# Redesigning a minibinder against a bacterial KH domain

A helical glutamine stood out in the target site, hydrogen bonding to the binder's backbone between a lysine-bearing edge and a hydrophobic patch. It belonged to a KH domain-containing protein from Candidatus Woesebacteria bacterium, of which this sequence may be one domain.

Target: MEELLKFIISSIIPGKDVTISKEETEDGLITFYIKPNSEDAGILIGKGGKVIKSISQILKIKATLMKKRIILKVVSENQEN

Starting minibinder, 68 residues: SDDELLNLDFPPGEMSAKTARKIARVALRTLMNHAKRRGNKTLIRAVPILRPILKKAIPEIAVRQAAQ

All structures and binding outcomes here were predicted, with no affinity measurements behind them. A script made each variant from the best design so far, which also served as its comparison, and changes were carried forward only after a predicted gain.

## Variant 1: L43V, A57P, I61L

In the binder's third helix, Leu43 lay against target Ser11 and Ile12, Ile61 met target Thr64 and Leu65, and Ala57 grazed the surface. The changes brought a large predicted loss. No reliable pose emerged to explain it, though proline may have disrupted the helix.

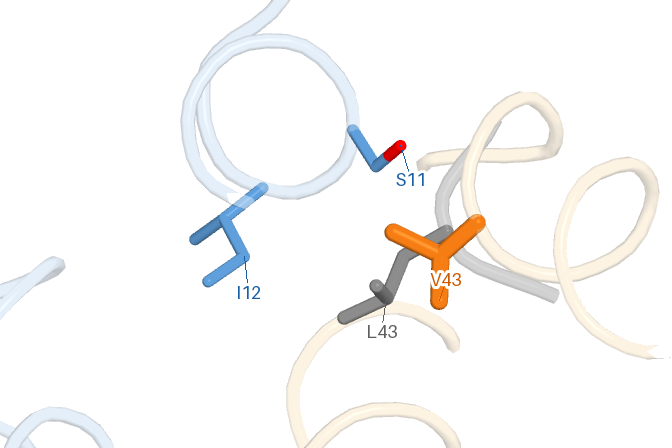
L43V beside target Ser11 and Ile12, with the old side chain gray, the new one orange and target residues blue. In every panel, a dashed line is a polar contact in that particular model; the discussion ignores those that don't recur across predictions.

## Variant 2: F10Y, I23V, T42K

Binder Phe10 had no lasting contact, Ile23 touched target Gln57, and Thr42 met target Ser11 and Pro14. Predicted binding was essentially unchanged. The replacements repeated that pattern, suggesting tolerant positions. Binder Ala20 reached target Ile61, while binder Leu5 lost its backbone hydrogen bond to Gln57.

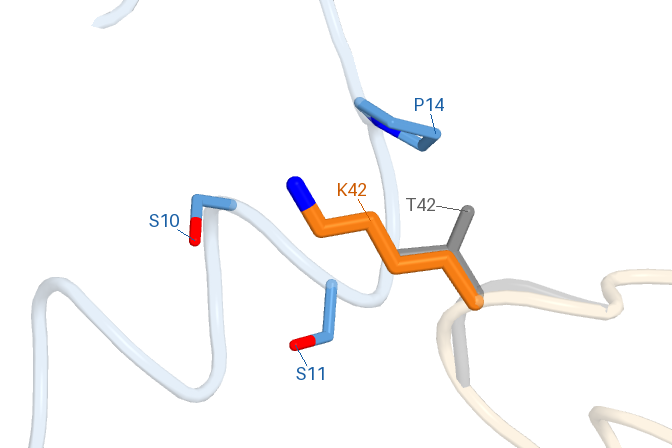
T42K beside target Ser10, Ser11 and Pro14.

## Variant 3: N7I, P12E, A27K

Binder Asn7 hydrogen bonded to target Lys53, Pro12 rested on target Lys67 and Arg69, and Ala27 faced target Ser54 and Ile58. A large predicted loss followed, and the binder could not be placed with confidence. Lysine may have crowded alanine's niche, but no change was isolated.

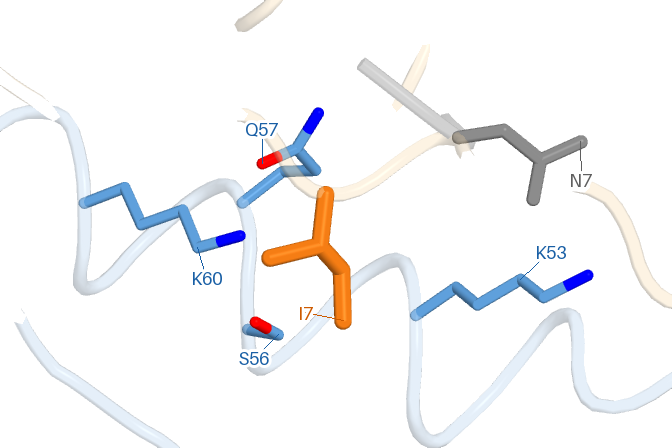
N7I, laid onto the earlier pose, near target Lys53, Gln57 and Lys60.

## Variant 4: M15L, I49W, I61Y

Binder Met15 reached from a loop to target Lys60, Ile61 and Thr64. Binder Ile49 touched target Phe7, and binder Ile61 met target Thr64 and Leu65. The result was a predicted loss. Leu15 disengaged, Trp49 only brushed Phe7, and Tyr61 kept just Thr64, so larger rings apparently did not mean fuller packing.

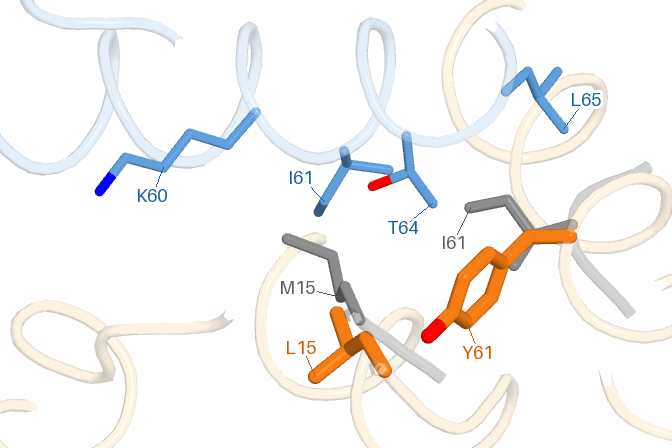
I61Y and M15L with target Lys60, Ile61, Thr64 and Leu65.

## Variant 5: A46I, I49T, R64Y

Binder Ala46 and Ile49 shared target Phe7, while Arg64 lay on target Leu65 and hydrogen bonded to its backbone. This variant showed a predicted loss. Ile46 added target Ser11 and Tyr64 added target Lys67, but the hydrogen bond vanished and Thr49 scarcely reached Phe7, which may have outweighed the additions.

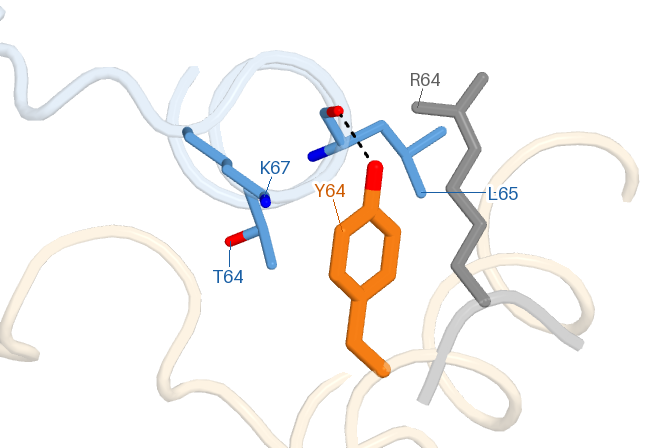
R64Y near target Thr64, Leu65 and Lys67.

## Variant 6: F10Y, T42K, R64M

Binder Phe10 lacked a steady partner, Thr42 touched target Ser11 and Pro14, and Arg64 bonded to target Leu65. Predicted binding stayed about level. Lys42 kept threonine's partners, and Met64 lay along target Leu65 and Lys67, suggesting that arginine's hydrogen bond was dispensable.

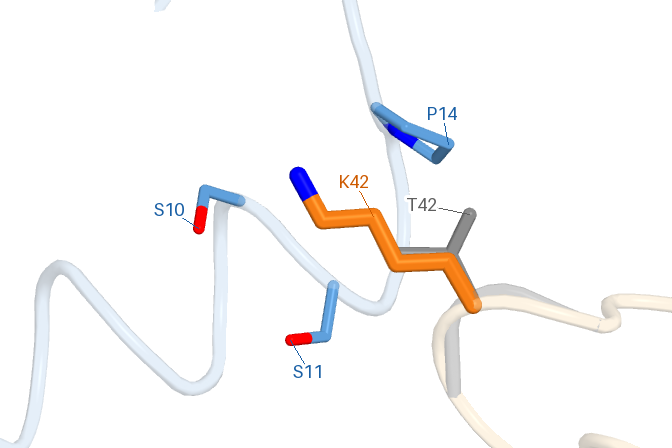
T42K with target Ser10, Ser11 and Pro14.

## Variant 7: P12Y, A57K, I58R

Binder Pro12 sat on target Lys67 and Arg69, while binder Ala57 and Ile58 skimmed target Ile61. There was a large predicted loss. The binder shifted, Tyr12 only grazed target Thr64, and binder Asp3 lost its salt bridge to target Lys50. A looser loop or added positive charge near target lysines could have been responsible.

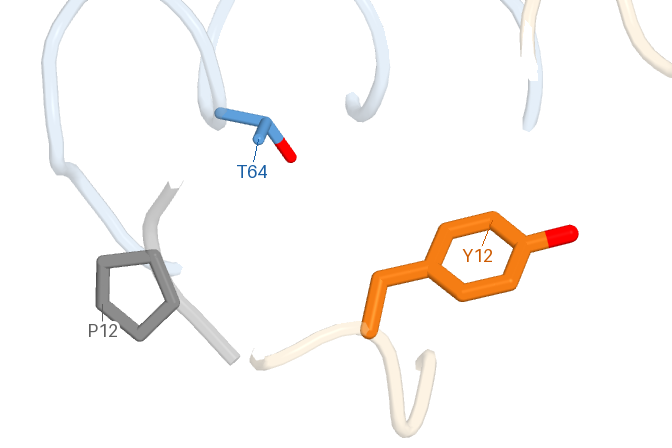
P12Y near target Thr64, with the old binder laid onto the new pose.

## Variant 8: L6A, A27N, Q68Y

Binder Leu6 touched target Ser54 and bonded through its backbone to target Gln57. Binder Ala27 faced target Ser54 and Ile58, and Gln68 was unengaged. Together the changes gave a predicted loss. Asn27 hydrogen bonded to Ser54, but Ala6 detached and binder Asp3, Leu5 and Asn7 lost their polar links, probably a poor trade.

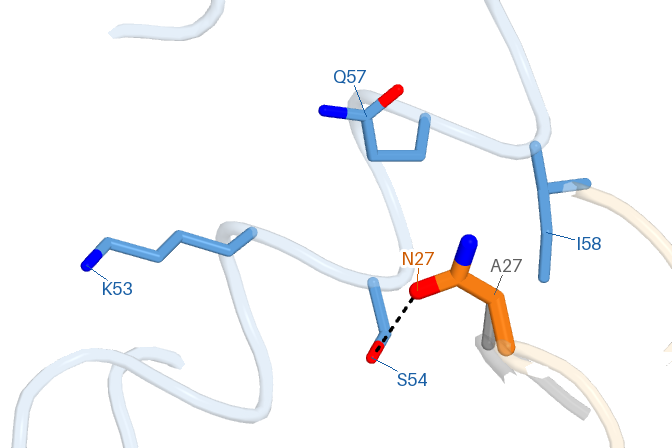
A27N among target Lys53, Ser54, Gln57 and Ile58.

## Variant 9: L8P, F10Y, T42K

In the binder's first loop, Leu8 bonded through its backbone to target Gln57 and Phe10 had no stable partner. Binder Thr42 met target Ser11 and Pro14. A predicted gain made this the best design so far.

Pro8 touched target Lys53 and formed a backbone hydrogen bond to target Lys60. The backbones of binder Asn7 and Tyr10 now engaged Gln57, replacing those at positions 6 and 8. Since F10Y and T42K had appeared together in neutral variants, proline was the likely cause, perhaps by stiffening the loop in a suitable shape.

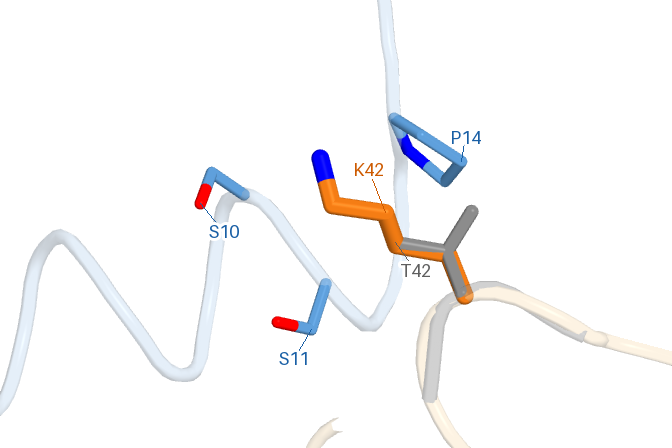
T42K next to target Ser10, Ser11 and Pro14.

## Variant 10: L6F, R64Y, Q65M

Binder Leu6 now lightly touched target Lys53, Ser54 and Gln57, Arg64 met target Leu65 and Lys67, and Gln65 brushed target Thor64. The predicted loss was large. Phe6 settled on target Ile45, Gly49 and Ile52, possibly pulling the first helix away, as binder Asp3, Leu5 and Asn7 lost their polar links. Tyr64 kept only Lys67.

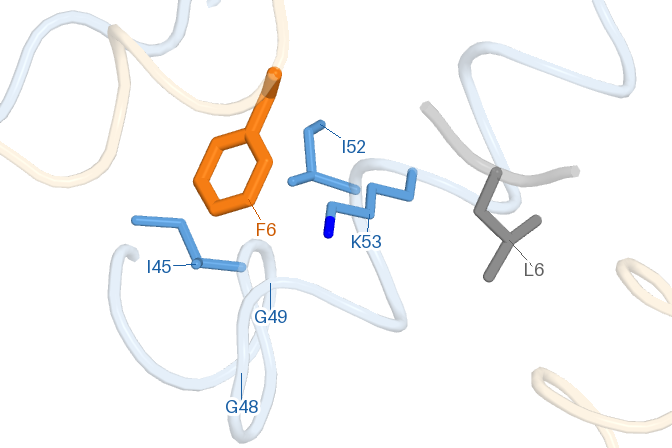
L6F near target Ile45, Gly49 and Ile52, with the old binder laid onto the new pose.

## Variant 11: L5V, K42S, L54A

The backbone of binder Leu5 bonded to target Gln57, Lys42 met target Ser11 and Pro14, and Leu54 covered target Ile58 and Ile61. These changes produced a large predicted loss. Ser42 bonded to the Ser11 backbone, but the binder moved and its backbone released Gln57. Ala54 was probably too short for the hydrophobic patch.

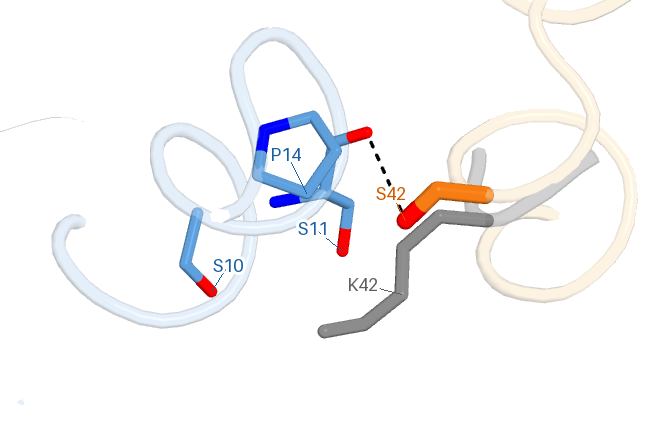
K42S beside target Ser10, Ser11 and Pro14.

## Variant 12: T30V, P52G, P59K

Thr30, in the binder's second helix, lay against target Lys50 and Ser54, while neither third-helix proline had a steady contact. The outcome was a predicted gain, and all three changes were kept.

Val30 retained the same partners, and binder His34 gained a hydrogen bond to the backbone of target Ile43. A methyl replacing a hydroxyl may have suited lysine's hydrocarbon stem, or removing prolines may have relaxed the helix. The contacts could not separate these explanations.

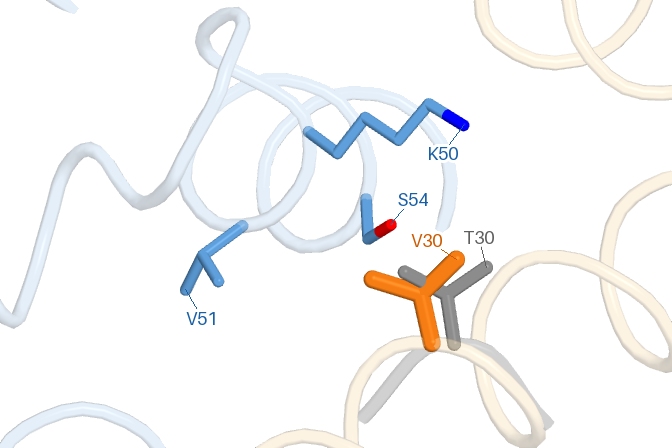
T30V against target Lys50, Val51 and Ser54.

## Variant 13: L31N, L43S, R64A

Binder Leu31 rested on target Ser54, Leu43 on target Ser11 and Ile12, and Arg64 on target Leu65 and Lys67. A predicted loss resulted. Asn31 hydrogen bonded to Ser54 and Ser43 to the Ser11 backbone, while Ala64 lost contact. The new bonds apparently did not repay the lost packing.

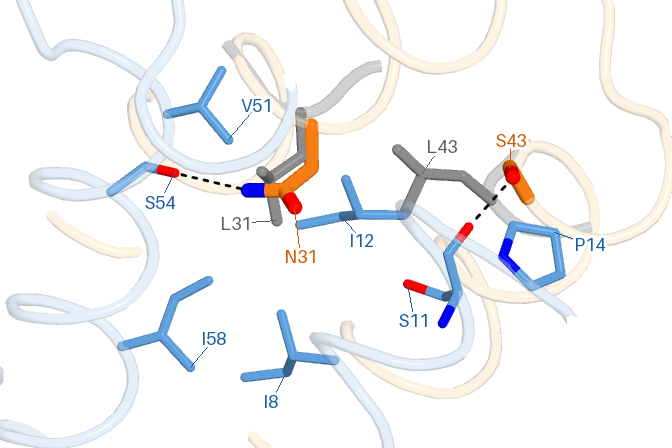
L31N and L43S with target Ser11, Ile12, Ser54 and Ile58.

## Variant 14: M15L, A27R, L31M

Binder Met15 touched target Lys60 and Ile61, Ala27 faced target Ser54 and Ile58, and Leu31 shared Ser54. The combination led to a predicted loss. Each replacement reached more of the target, but Arg27 sat near the positive charge of target Lys53, and first-helix contacts broke. Crowding or repulsion may have displaced that helix.

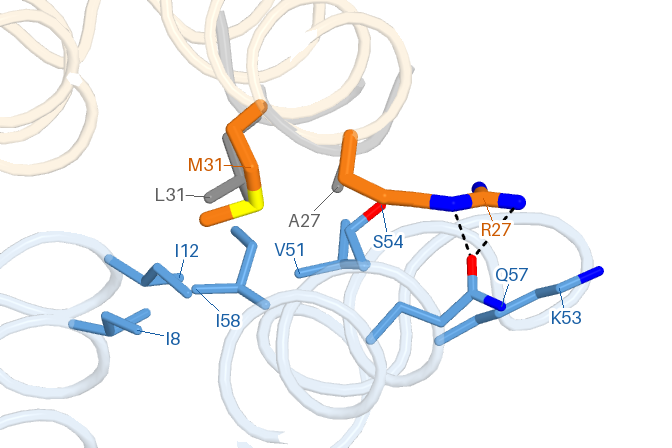
A27R and L31M among target Ile12, Lys53, Ser54, Gln57 and Ile58.

## Variant 15: L28F, I49P, I61Y

Binder Leu28 grazed target Ile58, Ile49 met target Phe7, and binder Ile61 lay across target Ile61, Thr64 and Leu65. This set caused a large predicted loss. Phe28 pressed against Ile58, but Pro49 left Phe7 and Tyr61 gave up target Ile61. Proline may also have distorted the third helix.

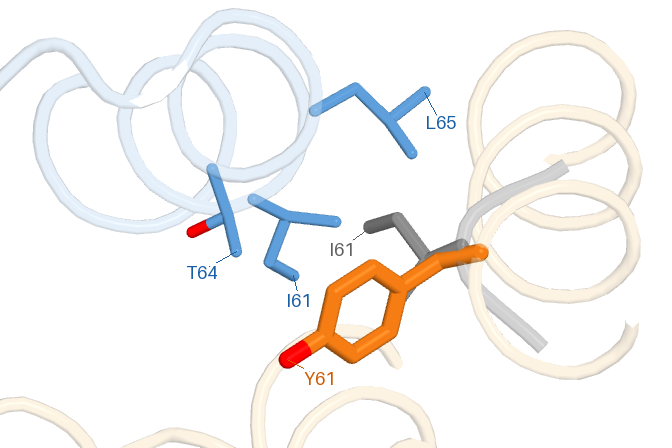
I61Y beside target Ile61, Thr64 and Leu65.

## Variant 16: K42T, A57L, I58V

Binder Lys42 touched target Ser11 and Pro14, while binder Ala57 and Ile58 skimmed target Ile61. Predicted binding hardly moved. Thr42 kept lysine's partners and Leu57 reached target Ile61, Lys62 and Leu65, perhaps offset by binder Leu31 leaving target Ser54.

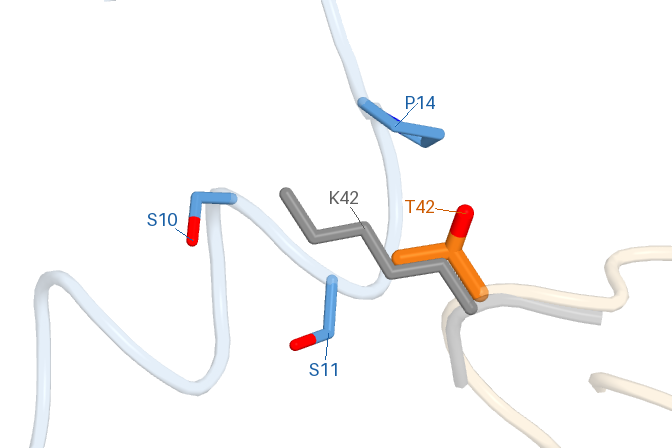
K42T near target Ser10, Ser11 and Pro14.

## Variant 17: V30I, L43I, R64P

Binder Val30 met target Lys50 and Ser54, Leu43 met target Ser11 and Ile12, and Arg64 met target Leu65 and Lys67. The variant suffered a large predicted loss. Position 43 kept its partners, but Ile30 left Ser54, Pro64 disengaged, and binder His34 lost its hydrogen bond. Proline may have frayed the helix end, or isoleucine may have fitted poorly.

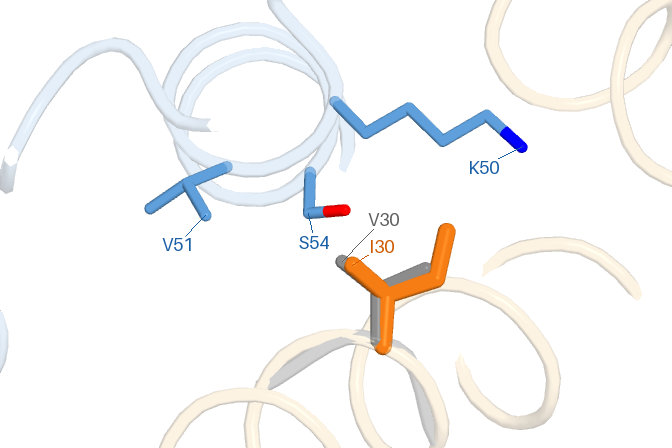
V30I against target Lys50, Val51 and Ser54.

## The final design and what the target wanted

Variant 12 was best overall, carrying L8P, F10Y, T30V, T42K, P52G and P59K for a large predicted gain over the start, with a confidently modelled interface.

Final design: SDDELLNPDYPPGEMSAKTARKIARVALRVLMNHAKRRGNKKLIRAVPILRGILKKAIKEIAVRQAAQ

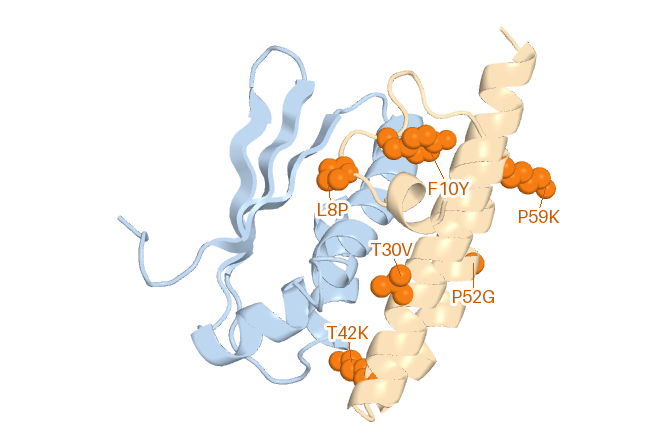
The final complex, with the target pale blue, the binder pale orange and side chains that differ from the start as orange spheres.

The predictions favored a first helix and loop that offered backbone groups to target Gln57 and Lys60, with proline at binder position 8 and Asp3 paired with target Lys50. In the second helix they favored small Ala27 against target Ser54 and Ile58, aliphatic Val30 and Leu31, and His34 bonding to the target backbone.

Along the third helix, they favored nonpolar, nonaromatic side chains: Leu43 on target Ser11 and Ile12, Ala46, Ile49 and Leu50 around target Phe7, and Leu54 and Ile61 over the patch from target Ile58 to Leu65. Binder position 42 accepted threonine or lysine, and position 64 arginine or methionine.

Although changes always came in groups, predicted losses accompanied new prolines in the third helix, larger polar residues at binder position 27, aromatics at 6, 49, 61 or 64, and hydrogen bonds gained at the expense of hydrophobic packing.